Interviewer: The target is phenylalanine 4-monooxygenase, possibly just one domain of it, with this sequence: NNYHLVLLQCYWFTVEFGLCRQEGQLKAFGAGLLSSFGELQYCLSDKPQRKPFEPSVTALQTYPITEYQPLYFVAESFEDAKDKMM

The starting minibinder is: EYYKKILKVLREDPKLREKFKEIVRNKKSSSPRKVEVELFFLLTEALVEFIKKVKPKKDLKKYRIKFMEAFFKLLEILLKAIKNGDEDKVLFN

Folding the sequences together gives this model.
């Protein structure tokens, strides 16, 4: 098993561009979102797709580096995301 | 190196430092995978706190790749330190 590879593949959609629910509300937690006023507004708008965070799906998702993300993954909580990655 | 910037935040933030110590205290009752995942999310918090303290001037895309490299370098350093019992050495050096 190459669990570093799974973490690397999930890095983009958690550490940089992760969305999470807090008290039922969608919030950005990724460092890439929190450091970009424009993408922070965009990621919560109706323009991008959103899917539930699921490592088996998230780890396979390709993504652009030079533009806003067309797709984000939503964790139901940090604890839920941790449980799913174990 | 960029990983030292993230490490500095982890070292100096009392809440993050305590979370790191908790991970270390629980390592005997935790699988290696659980330790790695807990560190992954702890370092996410450290990176976010670092980003809040800096004002990126431009092209965050270039910096994001460097942050990703630094993130995983630090993750490996901390995992090795926890495995070897050297976590205090890494945290204070």
């Amino acid at each position: 098993n190459n669990y570093h590879l799974v973490l690397l593949q999930c890095y983009w959609f958690t550490v940089e561009f992760g969305l999470c629910r807090q008290e039922g509300q969608l919030k950005a937690f990724g460092a890439g979102l929190l450091s970009s006023f424009g993408e922070l507004q965009y990621c919560l708008s109706d323009k991008p797709q959103r899917k539930p965070f699921e490592p088996s799906v998230t780890a396979l998702q390709t993504y652009p580096i030079t533009e806003y993300q067309p797709l984000y993954f939503v964790a139901e909580s940090f604890e839920d995301a941790k449980d799913k990655m174990m | 190196e960029y990983y030292k910037k993230i490490l500095k935040v982890l070292r100096e933030d009392p809440k993050l430092r305590e979370k790191f110590k908790e991970i270390v205290r629980n390592k005997k009752s935790s699988s290696p995978r659980k330790v790695e995942v807990e560190l992954f999310f702890l370092l996410t918090e450290a990176l976010v706190e670092f980003i809040k303290k800096v004002k990126p001037k431009k092209d965050l895309k270039k910096y994001r790749i460097k942050f990703m490299e630094a993130f995983f370098k630090l993750l490996e350093i901390l995992l090795k330190a926890i495995k070897n019992g050297d976590e205090d050495k890494v945290l204070f050096n």

Designer: Every structure and outcome here is a prediction, and none comes from measurement.

Interviewer: The first trial is F41Y, in the binder's third helix. What does the phenylalanine touch, and how does tyrosine compare?

Designer: Phe41 rests against the target's Ala81, Lys82 and Met85. The mutant ranks lower than the starting design, which stays as the baseline, the best design so far. Tyr41 keeps Lys82 and Met85 but loses Ala81, and a backbone hydrogen bond from binder Met68 to target Tyr11 disappears. The added hydroxyl probably fits poorly on this largely nonpolar patch.

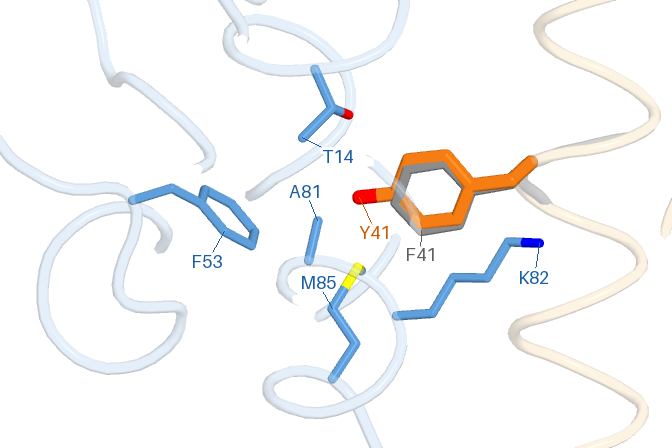
F41Y near target Ala81, Lys82 and Met85, with the old side chain in gray, the new one in orange and target residues in blue. The close-ups each come from a single predicted structure, whose polar contacts are dashed; a bond that most other predictions lack is treated as absent in the text.

Interviewer: What about E76K, a charge reversal in the binder's fourth helix?

Designer: Glu76 has no consistent contact with the target. The ranking hardly moves, so the baseline stands. Lys76 finds no lasting partner either, which may be why the charge here matters so little.

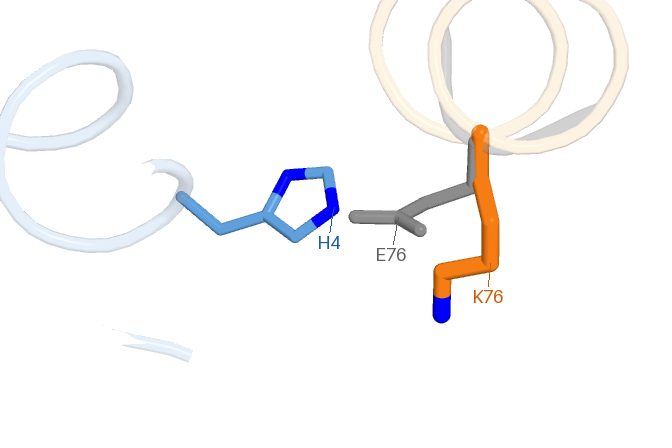
E76K, shown with target His4.

Interviewer: Back in the third helix, what happens with V37F?

Designer: Val37 nestles against target Lys82, Met85 and Met86. With phenylalanine the design ranks far lower, and the mutation is dropped. The binder can no longer be placed reliably on the target, so there are no new contacts to describe. My guess is that the rigid ring is too bulky for the space.

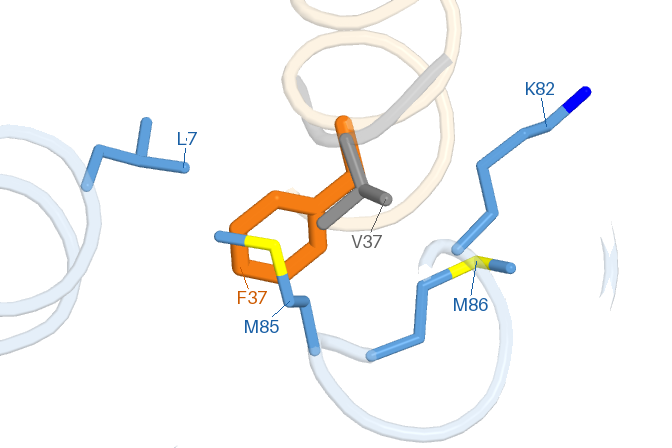
V37F among target Leu7, Lys82, Met85 and Met86.

Interviewer: And V48I, farther along that helix?

Designer: Val48 touches target Ala31 and Leu34. This trial comes out about level with the baseline, so valine stays. Ile48 keeps Leu34 and trades Ala31 for Phe29. The site seems to accommodate an extra carbon by shifting its contacts, without any net benefit.

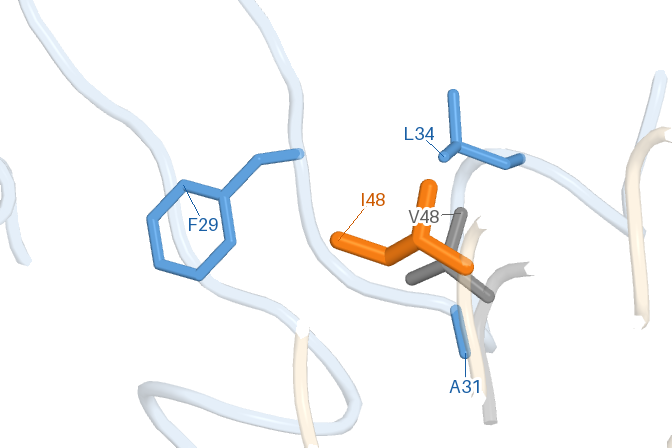
V48I beside target Phe29, Ala31 and Leu34.

Interviewer: L79E puts an acid in the fourth helix. How does it fare?

Designer: Leu79 only grazes target His4. The mutant ranks higher and becomes the baseline. Glu79 has no persistent target contact itself, although binder Phe72 now reaches His4. The contacts don't fully explain the gain. Perhaps a charged side chain suits this edge of the interface better than a leucine with little to pack against.

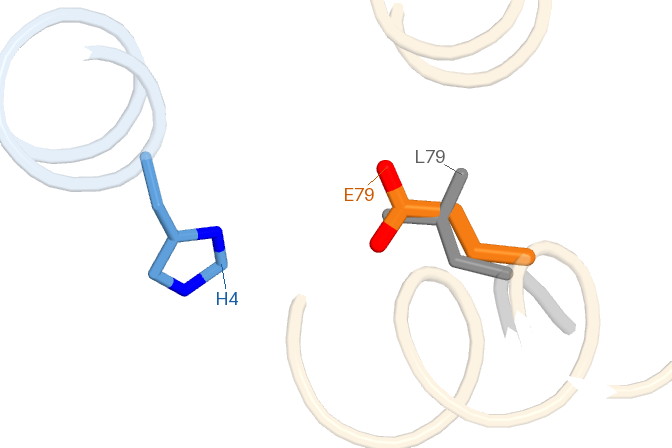
L79E, shown with target His4.

Interviewer: With Glu79 carried forward, what does K34S do?

Designer: Lys34, in the third helix, lies against target Met86. The rank is essentially unchanged, and the mutation isn't kept. Ser34 still touches Met86, which binder Glu38 now also reaches, while binder Phe72 loses target His4. The lysine's length and charge appear dispensable.

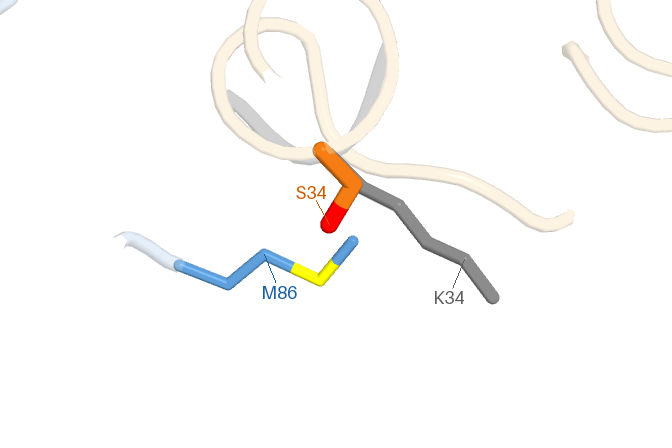
K34S next to target Met86.

Interviewer: How about reversing a nearby charge with E36R?

Designer: In the baseline, Glu36 leans on target Tyr3 and Leu7. Arginine ranks lower, so glutamate remains. Arg36 touches the same residues, leaving no obvious explanation in the contacts. Glu36 does hydrogen bond to target His4 in the starting design, which suggests that this neighborhood may suit an acid better than a long, positive side chain.

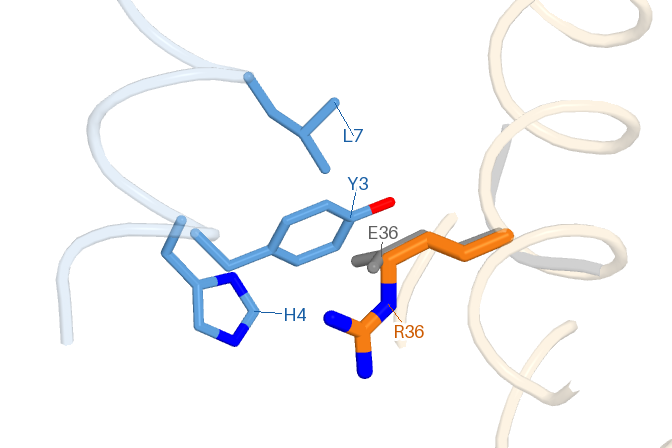
E36R with target Tyr3, His4 and Leu7.

Interviewer: What comes of F71V, in the fourth helix?

Designer: Phe71 spans target Tyr11 and Val15. The valine version ranks lower and is set aside. Val71 holds on to Tyr11 but no longer meets Val15, probably because it is too short to cover that hydrophobic stretch. Binder Phe41 picks up target Thr14 and Phe29, apparently without making up the difference.

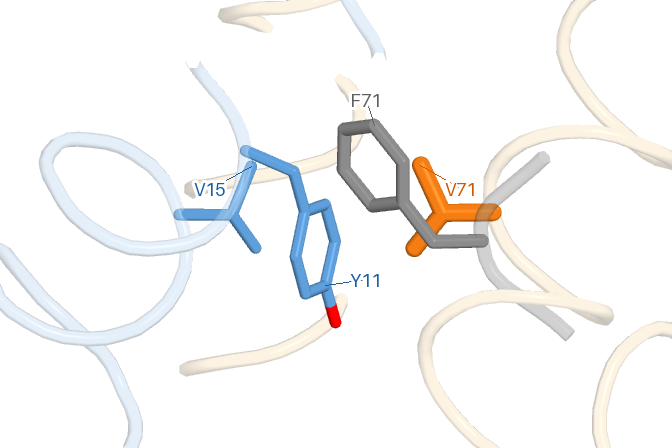
F71V beside target Tyr11 and Val15.

Interviewer: And F40L, in the third helix?

Designer: Phe40 sits among target Leu7, Val15 and Met85. This mutation ranks far lower, so the baseline keeps its phenylalanine. Leu40 retains Leu7 and Val15 but loses Met85. Elsewhere, binder Arg33 parts from target Tyr3, and binder Met68 loses both target Leu8 and its hydrogen bond to Tyr11. The ring likely fills a central space between target helices, helping to seat both binder helices in a way leucine cannot.

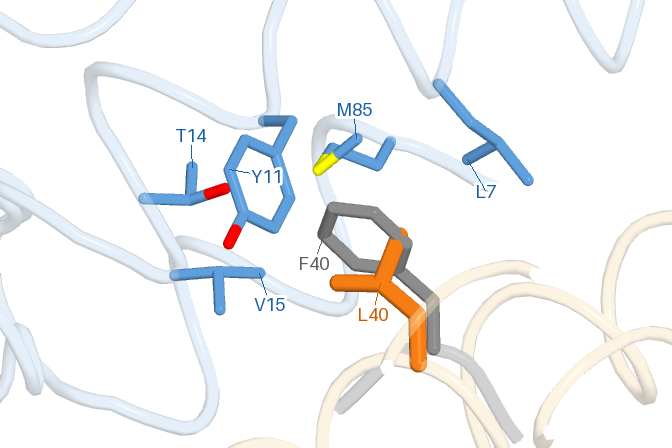
F40L among target Leu7, Tyr11, Val15 and Met85.

Interviewer: I51N swaps a nonpolar side chain for an amide. What follows?

Designer: Ile51, toward the end of the third helix, touches target Ser35. The two designs rank about equally, and isoleucine stays. Asn51 contacts target Leu34 instead, with a mix of gains and losses elsewhere. This looks like a rim position, where a polar group can remain near water.

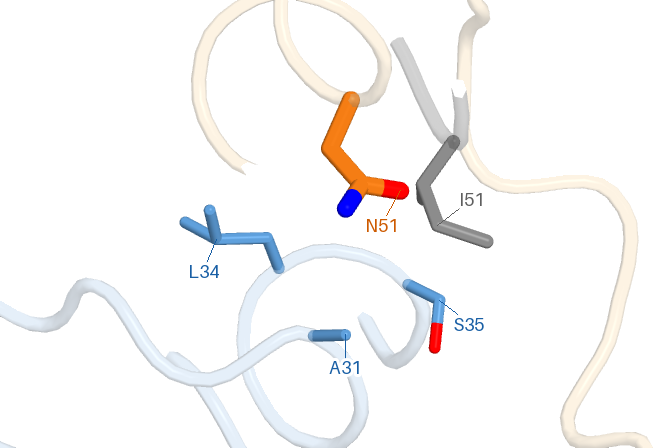
I51N near target Ala31, Leu34 and Ser35.

Interviewer: What does L75Y do in the fourth helix?

Designer: Leu75 just brushes target Leu7. Tyrosine ranks lower and isn't adopted. Tyr75 does settle against target His4 and Leu7, but binder Glu36 loses Leu7, binder Phe72 loses His4, and binder Phe40 loses target Met85. The larger ring may win its contacts by displacing its neighbors.

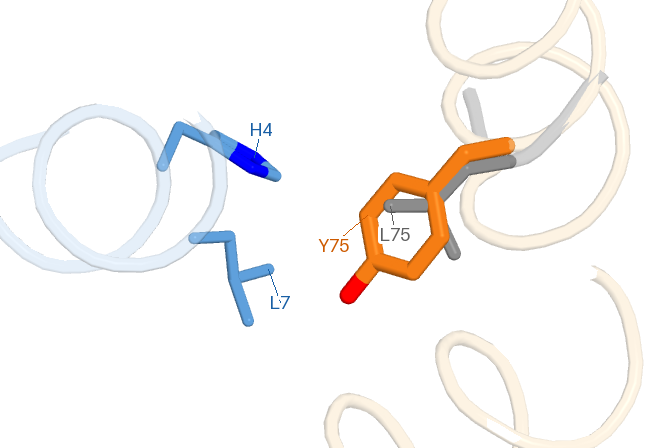
L75Y with target His4 and Leu7.

Interviewer: Returning to binder position 37, how does V37L compare?

Designer: Val37 still lies against target Lys82, Met85 and Met86. Leucine makes no real difference to the ranking, so valine is retained. Leu37 meets the same residues, though binder Phe41 loses target Ala81. Taken with V37F, this suggests room for a somewhat larger aliphatic side chain, but not for a phenyl ring.

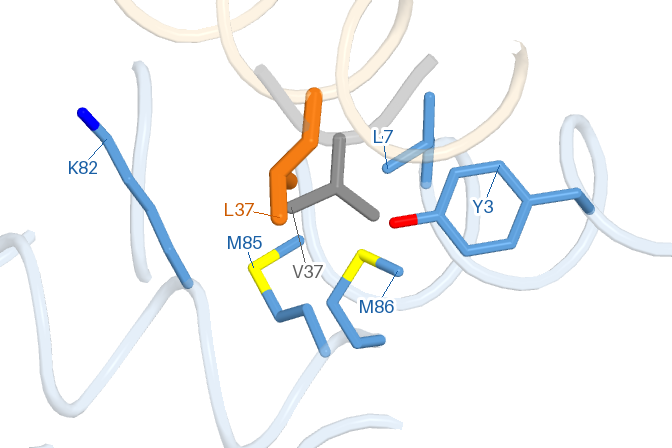
V37L among target Tyr3, Leu7, Lys82, Met85 and Met86.

Interviewer: What about T44H, in the middle of the third helix?

Designer: Thr44 contacts target Val15 and Phe29. The result is roughly a tie, which leaves the baseline as it is. His44 keeps both contacts and adds a hydrogen bond to the backbone of Phe29. Binder Glu79 also bonds to target His4, while binder Met68 loses its bond to target Tyr11. The new bonds may only repay the cost of taking polar groups out of water.

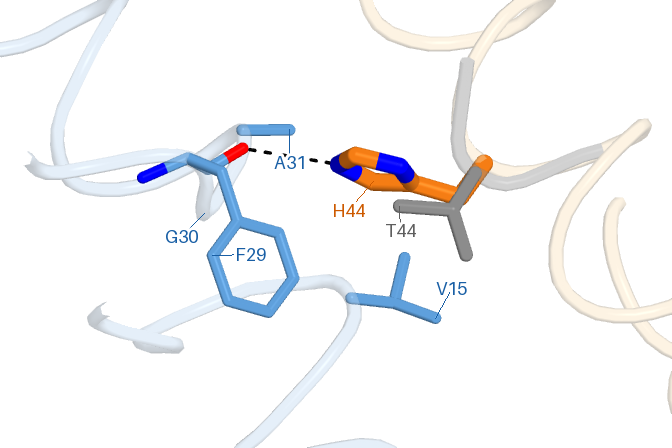
T44H near target Val15, Phe29, Gly30 and Ala31.

Interviewer: How does the design respond to F41I?

Designer: Phe41 covers Ala81, Lys82 and Met85 on a target helix. Isoleucine ranks far lower and is discarded. Ile41 touches only Lys82, and binder Val48 loses target Ala31. Since tyrosine also ranks lower, the site seems to favor a flat ring with no polar tip. Being hydrophobic is apparently not enough.

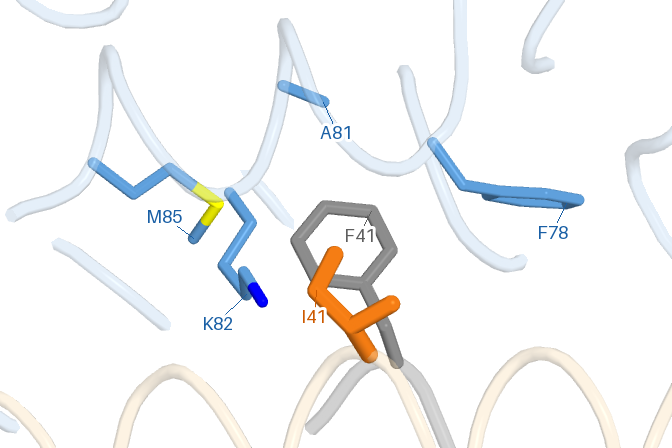
F41I beside target Phe78, Ala81, Lys82 and Met85.

Interviewer: And R33W, near the start of the third helix?

Designer: In this baseline, Arg33 rests on target Tyr3 and Met86 and hydrogen bonds to the backbone of Met86. Tryptophan ranks about the same, so arginine stays. Trp33 touches target Tyr3, Leu7, Met85 and Met86, and bonds to the backbone of Met85. Meanwhile, binder Phe40 loses Met85 and binder Phe72 loses target His4, so the gains and losses may cancel.

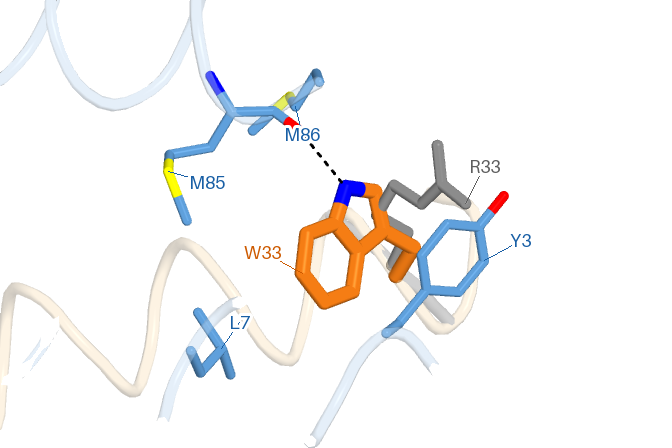
R33W among target Tyr3, Leu7, Met85 and Met86.

Interviewer: What happens with L47Y, in the same helix?

Designer: Leu47 touches only target Ala31. With tyrosine the design ranks higher, making a new baseline that also carries Glu79. Tyr47 keeps Ala31, extends to target Val15 and Glu16, and hydrogen bonds to Glu16. The ring probably covers surface that leucine cannot reach while offering its hydroxyl to the carboxylate. Binder Met68 loses its backbone bond to target Tyr11 here too, so that bond seems inessential.

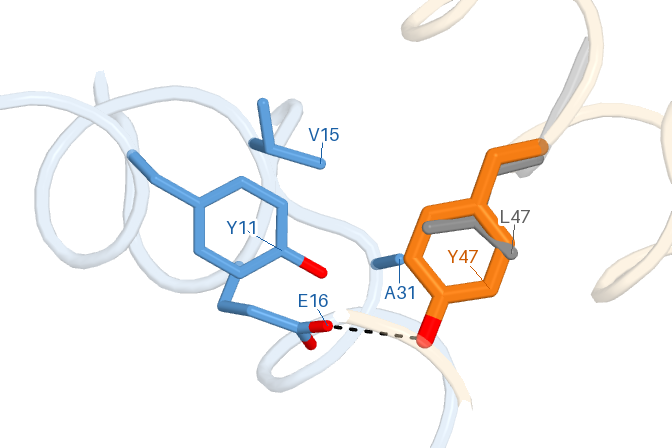
L47Y with target Tyr11, Val15, Glu16 and Ala31.

Interviewer: On that baseline, what does T44Q do?

Designer: Thr44 still sits against target Val15 and Phe29. The mutant ranks lower, and threonine is kept. Gln44 touches both residues and hydrogen bonds to their backbones, but binder Glu36, Phe40 and Phe41 lose target Leu7, Met85 and Ala81, respectively. Histidine is tolerated on the earlier baseline, so size or polarity alone is an unlikely cause. Satisfying glutamine's bonds may shift the helix away from its other partners.

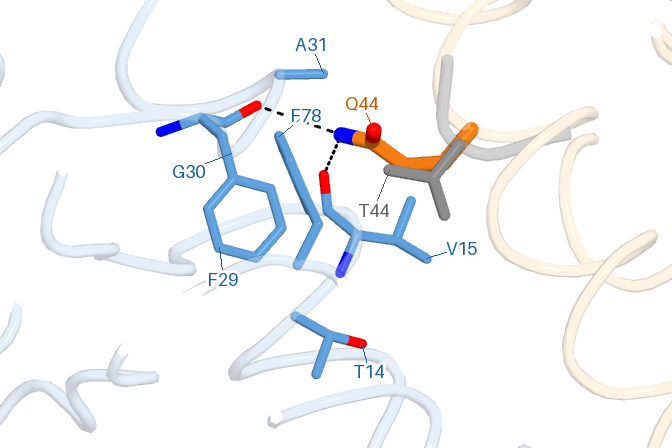
T44Q near target Thr14, Val15, Phe29 and Phe78.

Interviewer: Which design comes out best overall?

Designer: The one carrying L79E and L47Y. It ranks far higher than the start, and its interface is predicted with confidence. Its sequence is: EYYKKILKVLREDPKLREKFKEIVRNKKSSSPRKVEVELFFLLTEAYVEFIKKVKPKKDLKKYRIKFMEAFFKLLEILEKAIKNGDEDKVLFN

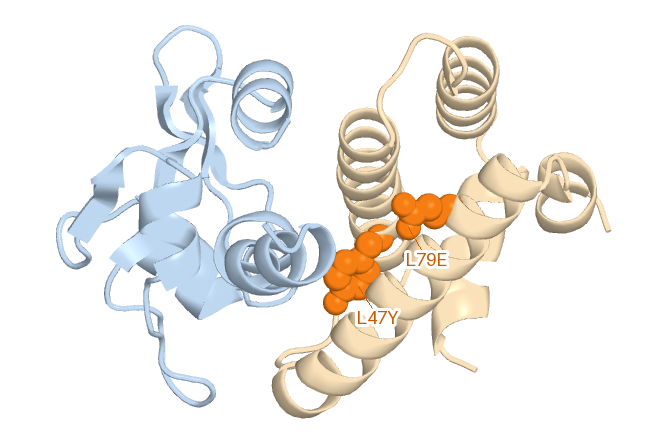
The final complex, with the target in pale blue, the binder in pale orange and the side chains from L47Y and L79E as orange spheres.

Interviewer: So what does this target want from a binder?

Designer: The predictions favor a closely fitted hydrophobic core on the binder's third and fourth helices. Phe40 bridges target Leu7, Tyr11, Val15 and Met85, Phe41 covers the target helix from Phe78 to Met85, and Phe71 spans target Tyr11 and Val15. Phenylalanine is preferred over every replacement tried at those sites. Binder position 37 takes valine or leucine, and position 47 favors a tyrosine that reaches target Glu16.

Around that core, the binder does well with glutamate at 36 and 79 and threonine at 44, where histidine is also tolerated alongside Leu47. Positions 33, 34, 48, 51 and 76 each accept the one alternative tried. Binder Glu38 forms a salt bridge with target Lys82, and binder Arg64, Met68 and Phe72 also line the interface, but no trial tests their importance.

The predictions argue against trading the core rings for smaller aliphatic side chains, and against phenylalanine at 37, tyrosine at 41 or 75, arginine at 36 and glutamine at 44. They favor an added contact or hydrogen bond where it leaves the existing hydrophobic packing intact.